Step notes on a minibinder for a Psychromonas helix-turn-helix domain protein

The target was the helix-turn-helix type 11 domain-containing protein from Psychromonas, possibly one domain of it.

Target sequence: MPISRTKTSFYRRLLLAHFIDNGINTVPKIMDEIDIPRRTAQDSIASLKDLDIVCSFKGALKDGEYIIESWGGISKGWVADNIDSMKSQLGY

Starting minibinder, the first reference: SPEEGFNEEDRAMLEEAYELHSEMAKEAHEKKGVEVDEALREEYRKMAEEIYAYGKKEGDSPSELKFRLVMLAENLLQ

This is the structural model for those sequences.
């Protein structure tokens, strides 16, 4: 059975926050790293605030990059330690 | 009107956003055959000004305002 939509959405947002925090921090870079539609990447980034993860954009609009300002109550260490498991469960 | 309250920094950021939208319009045309005419550019300008003014009212930092503008422009490439 596939993982639930709730778990998929949660893990994808954590995965993208981890990518952004580690230099994979534009939509094209994220799409090159994992095979997801642009809309999926954009929606996941836009919804990080629903997890209290604060994401912003630094630099000039044409050349800038997303950044993670705060992980809220999420342990970024736990996410990093479990990143390979999350990728595997998402099918990436 | 929201543009009456914009200072030079605000206008410069909005002009950057209009340039970004133009670059994404070129990409959308090349990749998806989307025609982005002046009406669509004007629609983006209006929405960008509205979301920018809203974000300033909410106390957004410049980085948070940029986030809103980039997300709006990238809708062309969905």
């Amino acid at each position: 059975m596939p993982i639930s939509r709730t778990k998929t959405s949660f893990y994808r947002r954590l995965l993208l926050a981890h990518f952004i925090d580690n230099g994979i921090n534009t939509v094209p870079k994220i799409m090159d790293e994992i095979d997801i539609p642009r809309r999926t990447a954009q929606d996941s980034i836009a919804s990080l605030k629903d997890l209290d993860i604060v994401c912003s954009f630094k630099g000039a609009l044409k050349d800038g990059e997303y950044i993670i300002e705060s992980w809220g109550g999420i342990s970024k260490g736990w996410v990093a330690d479990n990143i390979d498991s999350m990728k595997s469960q998402l099918g990436y | 009107s929201p543009e009456e309250g914009f200072n030079e920094e605000d206008r410069a950021m909005l002009e950057e956003a209009y340039e970004l939208h133009s670059e994404m319009a070129k990409e959308a045309h090349e990749k998806k055959g989307v025609e982005v005419d002046e009406a669509l550019r004007e629609e983006y300008r209006k929405m960008a000004e509205e979301i920018y003014a809203y974000g300033k009212k909410e106390g957004d930092s410049p980085s948070e305002l940029k986030f809103r503008l980039v997300m709006l422009a990238e809708n062309l490439l969905q």

Structures and outcomes alike were computed, not measured; they are plausible predictions from a structural model that no experiment has checked.

Step 1 made the mutations E64L and F67M in helix 3 of the binder. E64 only grazed target V54 and S56. F67 was a major contact, its ring lying against target I45, A46, C55, S56 and Y66. Together, E64L and F67M likely favored complex formation, by a plain margin, and the double mutant became the reference. In the model, L64 had no lasting contact with the target, and M67 kept only Y66. The contact list had therefore shrunk, and it does not explain the predicted gain. Nor could the gain be assigned to either mutation alone.

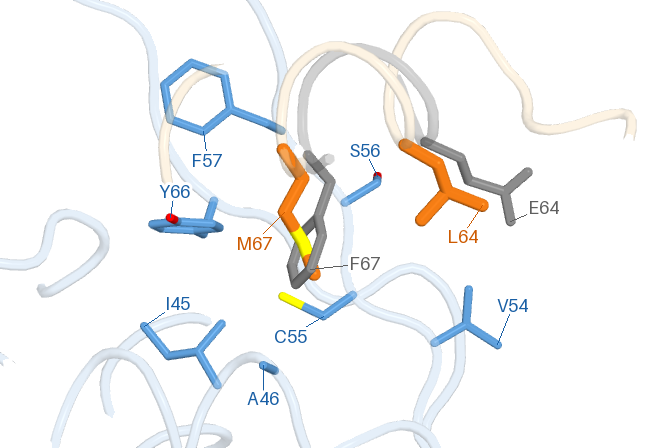
Close-up of E64L and F67M, with the old side chains in gray, the new ones in orange and target residues I45, A46, V54, C55, S56, F57 and Y66 in blue. Each close-up shows one of several predicted models, with close polar atoms joined by dashes; a bond that most other predictions lack is treated as absent in the text.

Step 2 made E16L in helix 1 and L77M near the end of helix 3. The E16 side chain hydrogen-bonded to the backbone of target L61 and also lay against A60 and L61. L77 rested on target R38. Versus the reference, the E16L, L77M variant was probably much the weaker binder, and the reference stayed. The model gave no placement reliable enough to read new contacts from. A likely factor is that leucine, having no polar group in its side chain, could not replace the hydrogen bond made by E16, though L77M was changed at the same time.

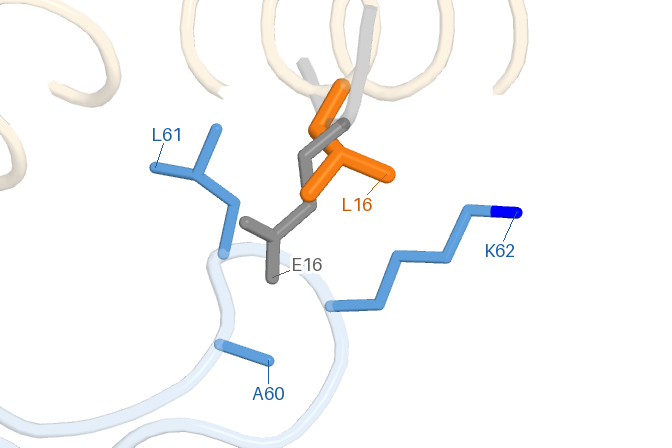
Close-up of E16L, with target residues A60, L61 and K62.

Step 3 made V70F and E74Y, both in helix 3. V70 sat against target F57 and L61, while E74 hydrogen-bonded to target Q42. The V70F, E74Y variant was predicted to associate with the target far less readily than the reference, which was kept. Its position on the target could not be modelled with confidence. Both new side chains are bulky aromatics, so crowding is a reasonable inference, but the step does not show which one mattered more.

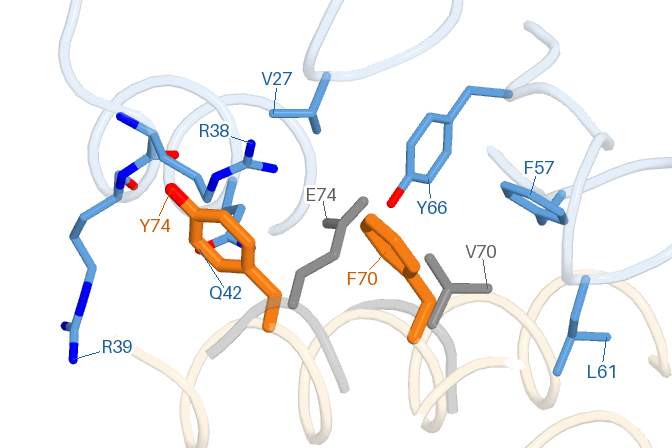
Close-up of V70F and E74Y laid onto the earlier design's pose, with target residues V27, R38, R39, Q42, F57, L61 and Y66.

Step 4 made L64E, restoring the original glutamate, together with L77M. L64 had no lasting target contact, and L77 lay against target R38. Once L64E and L77M were introduced, the predicted interaction between binder and target plainly strengthened, and this variant became the reference. E64 still made no steady contact, and M77 lost its hold on R38. Elsewhere, the backbone of binder M71 and the residue N75 each gained a hydrogen bond to target Q42, while binder Q78 lost its own bond to Q42. The rearrangement around Q42 may have helped, but how the two mutations would have caused it is not clear from the contacts.

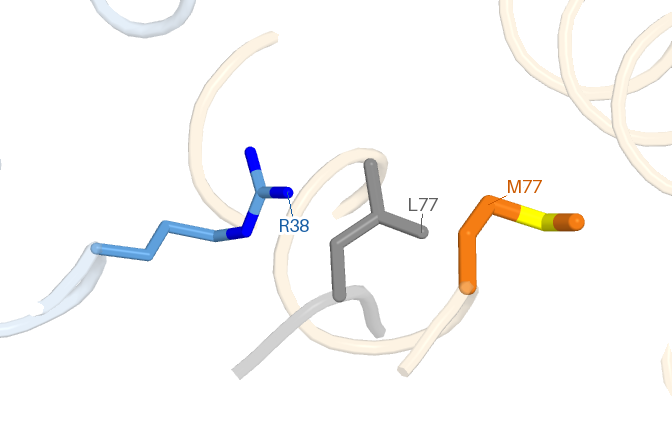
Close-up of L77M, with target residue R38.

Step 5 made K66M and M71R in helix 3. K66 lay against target F57 and L61, and its side chain hydrogen-bonded to the backbone of G59. M71 packed against target Q42, I45 and Y66, and its backbone hydrogen-bonded to Q42. The K66M, M71R variant was predicted to lose a great deal of affinity for the target, so the reference did not change. No dependable pose came out of the model. The likely costs were the loss of lysine's charged, hydrogen-bonding group at 66 and the arrival of a positive charge at 71, beside the nonpolar I45.

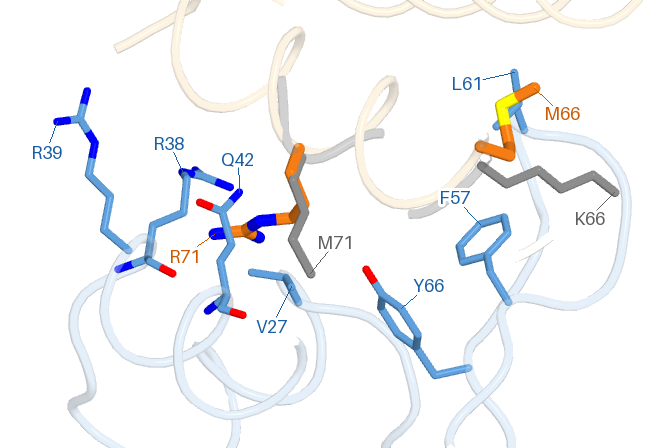
Close-up of K66M and M71R laid onto the earlier design's pose, with target residues V27, R38, R39, Q42, F57, L61 and Y66.

Step 6 made E16N and L20F in helix 1. E16 held the backbone of target L61 by a hydrogen bond and packed on the same residue; L20 lay against L61 and K62. The predicted affinity conferred by E16N and L20F trailed that of the reference by a wide margin, and the reference stood. The binding arrangement was too uncertain to interpret. Asparagine is shorter than glutamate and uncharged, and phenylalanine is larger than leucine, so lost reach at 16 and crowding at 20 are both possible.

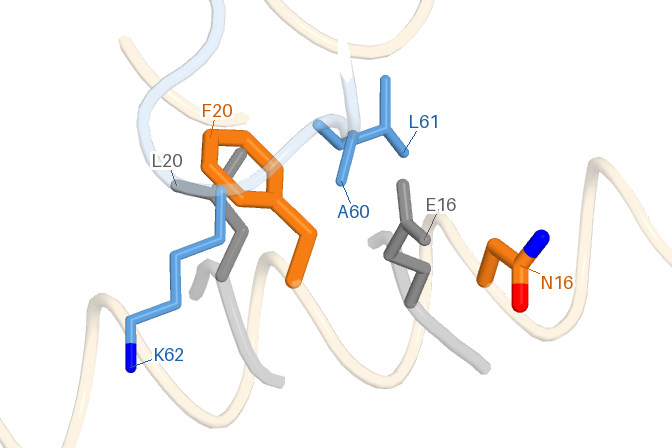
Close-up of E16N and L20F, with target residues A60, L61 and K62.

Step 7 made E16Q in helix 1 and S63D at helix 3. E16 made its usual hydrogen bond and packing contact at target L61. S63 touched target S56, and its side chain hydrogen-bonded to the backbone of F57. E16Q with S63D likely disfavored complex formation strongly, and the reference was retained. Here contacts could be read: Q16 kept both the hydrogen bond and the packing at L61. D63 still touched S56 and formed a salt bridge with target K58, but it lost the bond to F57 and brought its negative charge close to target E69. That repulsion may have contributed, although the surviving contacts do not fully account for so large a predicted loss.

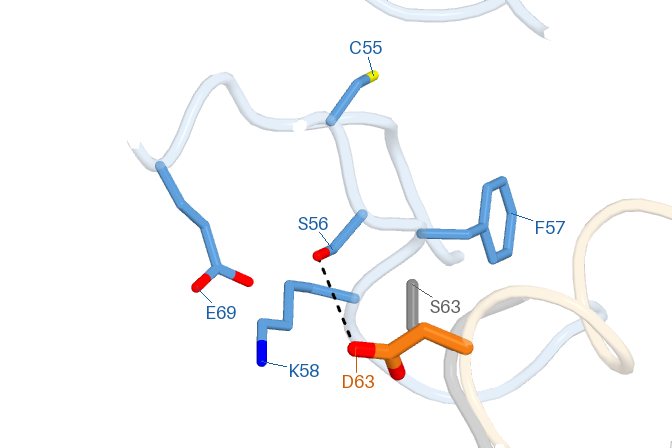
Close-up of S63D, with target residues C55, S56, F57, K58 and E69.

Step 8 made M67F, bringing back the original ring, and L69M. M67 packed on target C55, S56 and Y66, and L69 just brushed L61. Versus the reference, the M67F, L69M variant was probably the weaker binder, by a plain margin, and it was not carried forward. F67 kept the three contacts of M67 and added I45; M69 touched L61 as lightly as before. Around them, S63 formed a backbone-to-backbone hydrogen bond with target F57 but left S56, and E74 gained a salt bridge with target R38. M71 gained A46 but lost I45 and its backbone hydrogen bond to Q42. The larger ring may have disturbed M71, an inference that L69M leaves open.

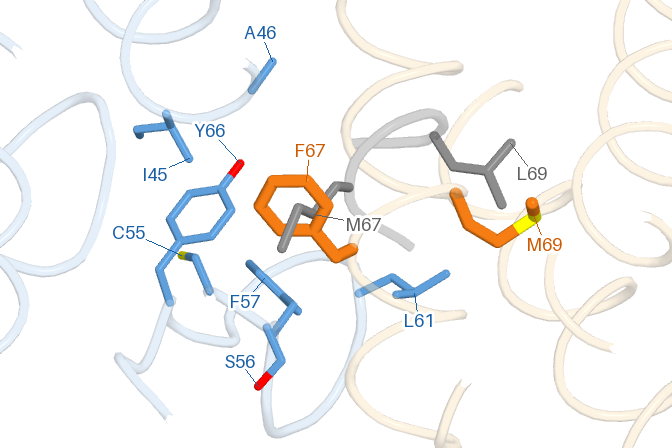
Close-up of M67F and L69M, with target residues I45, A46, C55, S56, F57, L61 and Y66.

Step 9 made M13K in helix 1 and L69W in helix 3. Both old side chains made only slight contact with target L61. The M13K, L69W variant was expected to associate far less readily than the reference, which remained in place. The model did not settle on a trustworthy arrangement. A charged lysine and a much larger tryptophan both suit the neighborhood of a leucine poorly if space is tight, but the two effects cannot be separated.

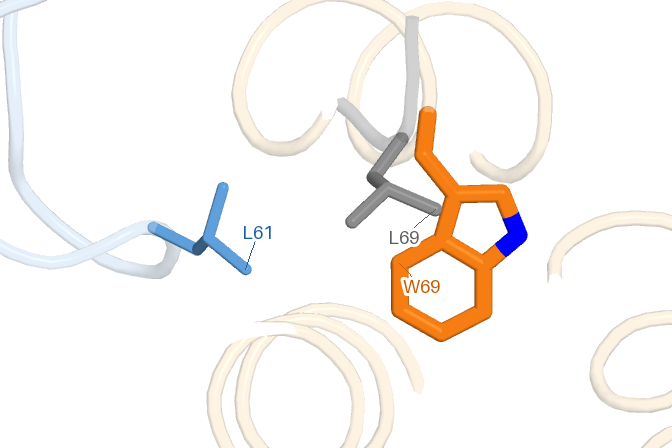
Close-up of L69W laid onto the earlier design's pose, with target residue L61.

Step 10 made E16R and M67G. E16 bonded to the backbone of target L61 and packed on it, and M67 covered C55, S56 and Y66. Once E16R and M67G were introduced, the predicted interaction between binder and target weakened greatly, and the reference was unchanged. New contacts could not be assigned with any confidence. Glycine has no side chain with which to cover the patch that M67 had filled, and arginine reversed the charge at 16; either could have hurt.

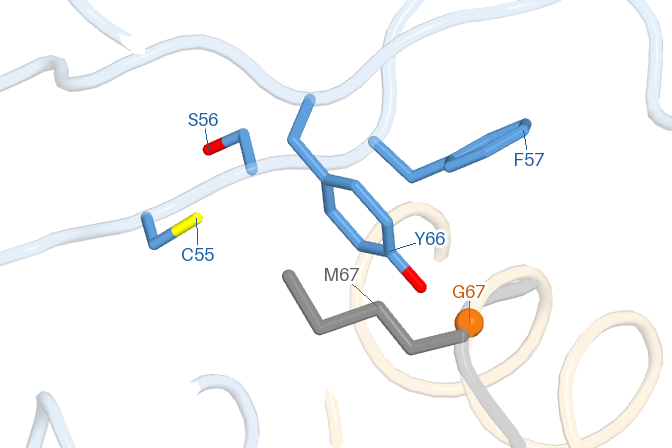
Close-up of M67G laid onto the earlier design's pose, with target residues C55, S56, F57 and Y66.

Step 11 made E16K and M71Q. E16 made its hydrogen bond and packing contact at target L61. M71 lay on Q42, I45 and Y66, with its backbone bonded to Q42. The E16K, M71Q variant was predicted to lose much of its affinity for the target, and the reference was kept. The modelled complex was not firm enough to show where the new side chains went. Lysine reversed the charge at 16, while glutamine put a polar group where a nonpolar one had faced I45.

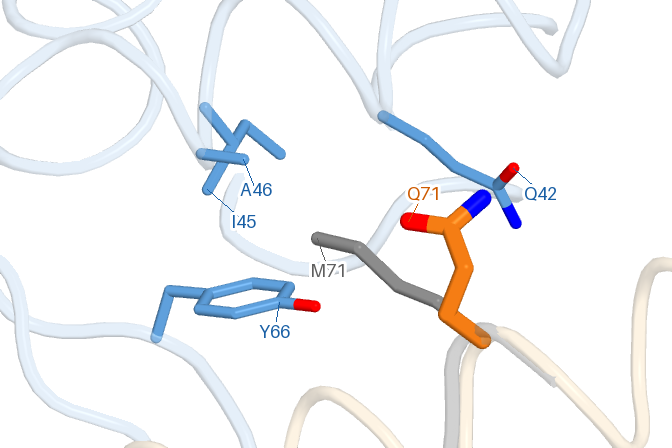
Close-up of M71Q laid onto the earlier design's pose, with target residues Q42, I45, A46 and Y66.

Step 12 made E23I in helix 1 and K66M in helix 3. E23 lightly touched target K62. K66 packed on F57 and L61 and hydrogen-bonded to the backbone of G59. The predicted affinity conferred by E23I and K66M trailed that of the reference by a large amount, so neither was adopted. I23 still brushed K62, but M66 held no steady contact. E16 lost both its hydrogen bond and its packing at L61, and L20 moved from L61 to F57. M67 gained I45, and E74 gained a hydrogen bond to Y66. The missing polar anchor at 66 probably contributed, with E23I as a possible second cause.

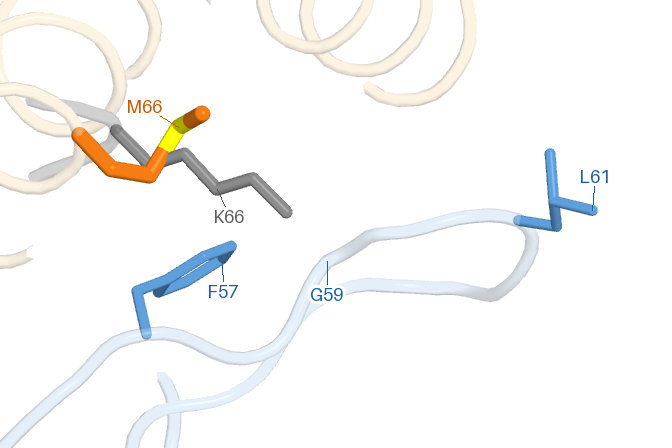
Close-up of K66M, with target residues F57, G59 and L61.

Step 13 made M67F and M71F, placing two rings on helix 3. M67 packed on target C55, S56 and Y66; M71 packed on Q42, I45 and Y66 and bonded to Q42 through its backbone. M67F with M71F likely disfavored complex formation strongly, and the reference held. No pose was secure enough to give contacts. Two rigid rings in place of two flexible side chains may have been hard to fit against the shared neighbor Y66.

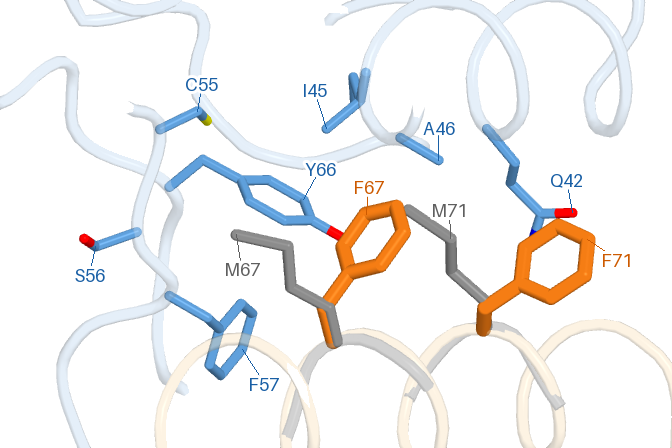
Close-up of M67F and M71F laid onto the earlier design's pose, with target residues Q42, I45, A46, C55, S56, F57 and Y66.

Step 14 made K66A and V70A in helix 3. K66 and V70 both lay against target F57 and L61, and K66 also hydrogen-bonded to the backbone of G59. Versus the reference, the K66A, V70A variant was probably much the weaker binder, and the reference was not replaced. The model left the complex unresolved. Alanine is smaller than either old residue and cannot make the lysine's side-chain hydrogen bond, so lost coverage of F57 and L61 is a sensible inference.

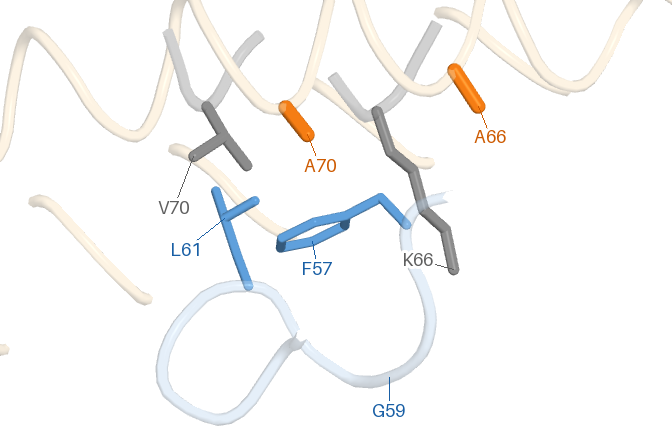
Close-up of K66A and V70A, with target residues F57, G59 and L61.

Step 15 made E16Q and S63W. E16 bonded to and packed on target L61, while S63 touched S56 and hydrogen-bonded to the backbone of F57. The E16Q, S63W variant was predicted to associate far less readily than the reference, which stayed. Contacts for the new residues could not be trusted. Tryptophan is far larger than serine and probably did not fit the close approach to S56 and F57, but E16Q was present as well.

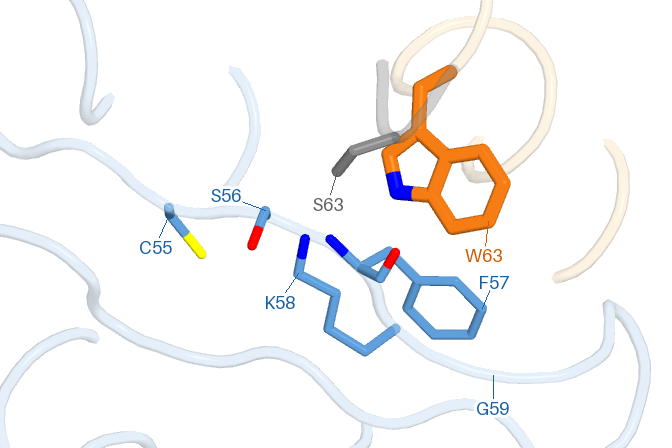
Close-up of S63W, with target residues C55, S56, F57, K58 and G59.

Step 16 made E23W and L69W. E23 brushed target K62, and L69 brushed L61. Once E23W and L69W were introduced, the predicted interaction between binder and target weakened greatly, and the reference persisted. The placement of the complex was again too doubtful to read. Two large aromatics had replaced smaller side chains at lightly touching positions, and E23W also removed a negative charge near the positive K62.

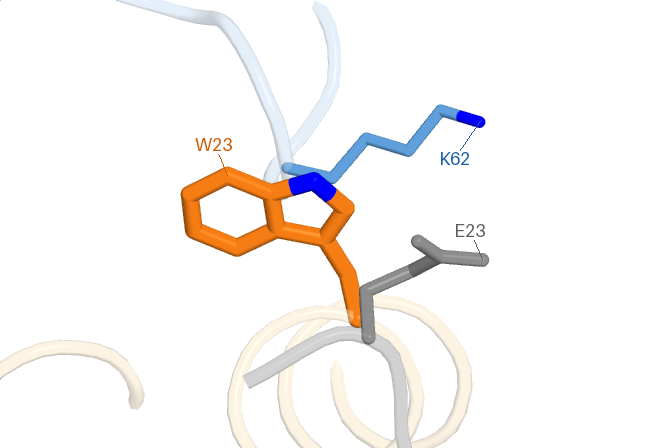
Close-up of E23W laid onto the earlier design's pose, with target residue K62.

Step 17 made M67R and L69Y. M67 packed on target C55, S56 and Y66, and L69 lightly touched L61. The M67R, L69Y variant was predicted to lose much affinity for the target, and the reference was left as it was. The model was unsure how this binder would sit. Arginine would have brought a charge into a site that methionine had filled with a nonpolar chain, a likely penalty, though L69Y may have added its own.

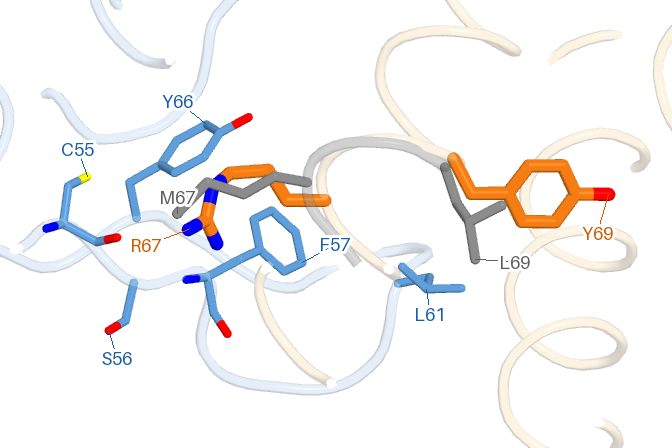
Close-up of M67R and L69Y laid onto the earlier design's pose, with target residues C55, S56, F57, L61 and Y66.

Step 18 made H21I in helix 1 and M77L, restoring the original leucine in helix 3. Neither H21 nor M77 had a steady contact with the target. The predicted affinity conferred by H21I and M77L plainly exceeded that of the reference, and the variant became the new reference. I21 still had no steady target contact, L77 packed on R38, and N75 lost its hydrogen bond to Q42. The nonpolar contact with the carbon-rich part of R38 may have helped; the contacts give no role to I21.

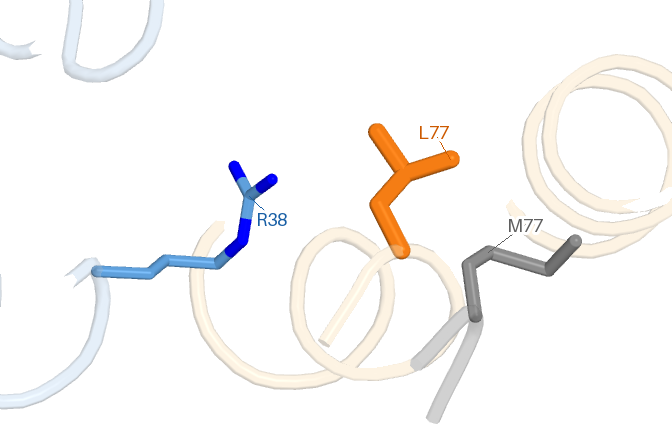
Close-up of M77L, with target residue R38.

The step 18 variant was the best design overall, and its predicted binding was far better than that of the starting minibinder. With positions 64 and 77 back to their original residues, it differed from the start only by H21I and F67M.

Final sequence: SPEEGFNEEDRAMLEEAYELISEMAKEAHEKKGVEVDEALREEYRKMAEEIYAYGKKEGDSPSELKMRLVMLAENLLQ

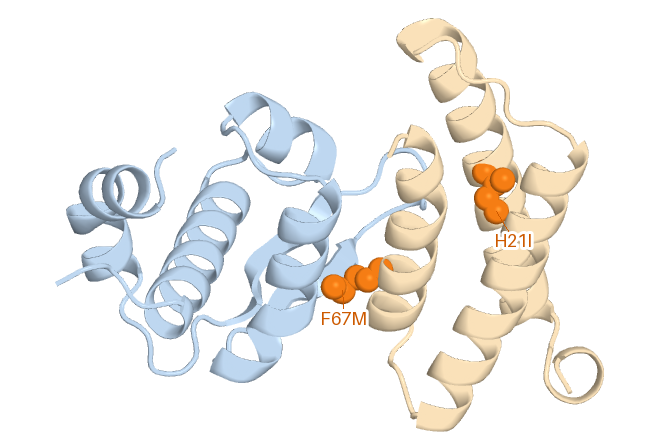
The whole final complex, with the target in pale blue, the binder in pale orange and the side chains that differ from the start as orange spheres.

Taken together, the predictions favored a binder whose helix 3 carries most of the interface and whose helix 1 holds the loop around target L61 and K62. At 16 they favored glutamate: every pair replacing it fared far worse, even where glutamine kept the same contacts. At 66 they favored lysine, which can cover F57 and L61 while bonding to the backbone of G59; methionine and alanine both came with large losses. Position 63 seemed to want a small serine that bonds to the backbone of F57, not aspartate or tryptophan.

The nonpolar positions appeared to need a close fit. Methionine was favored at 67, against Y66, over glycine, arginine and, less sharply, phenylalanine. Methionine was also favored at 71, where arginine, glutamine and phenylalanine all fared badly. Valine suited 70 better than alanine or phenylalanine, and leucine seemed best kept at 20 and 69. E74, bonded to Q42, and E23, beside K62, were also best left alone. Position 77 remained open, since methionine and leucine each appeared in a pair that improved the prediction.

What to avoid, on these predictions, is large aromatics along these helices, charge at 67 or 71, and loss of the polar groups at 16, 63 and 66. Because every step changed two residues, these are leanings for single positions, not proofs.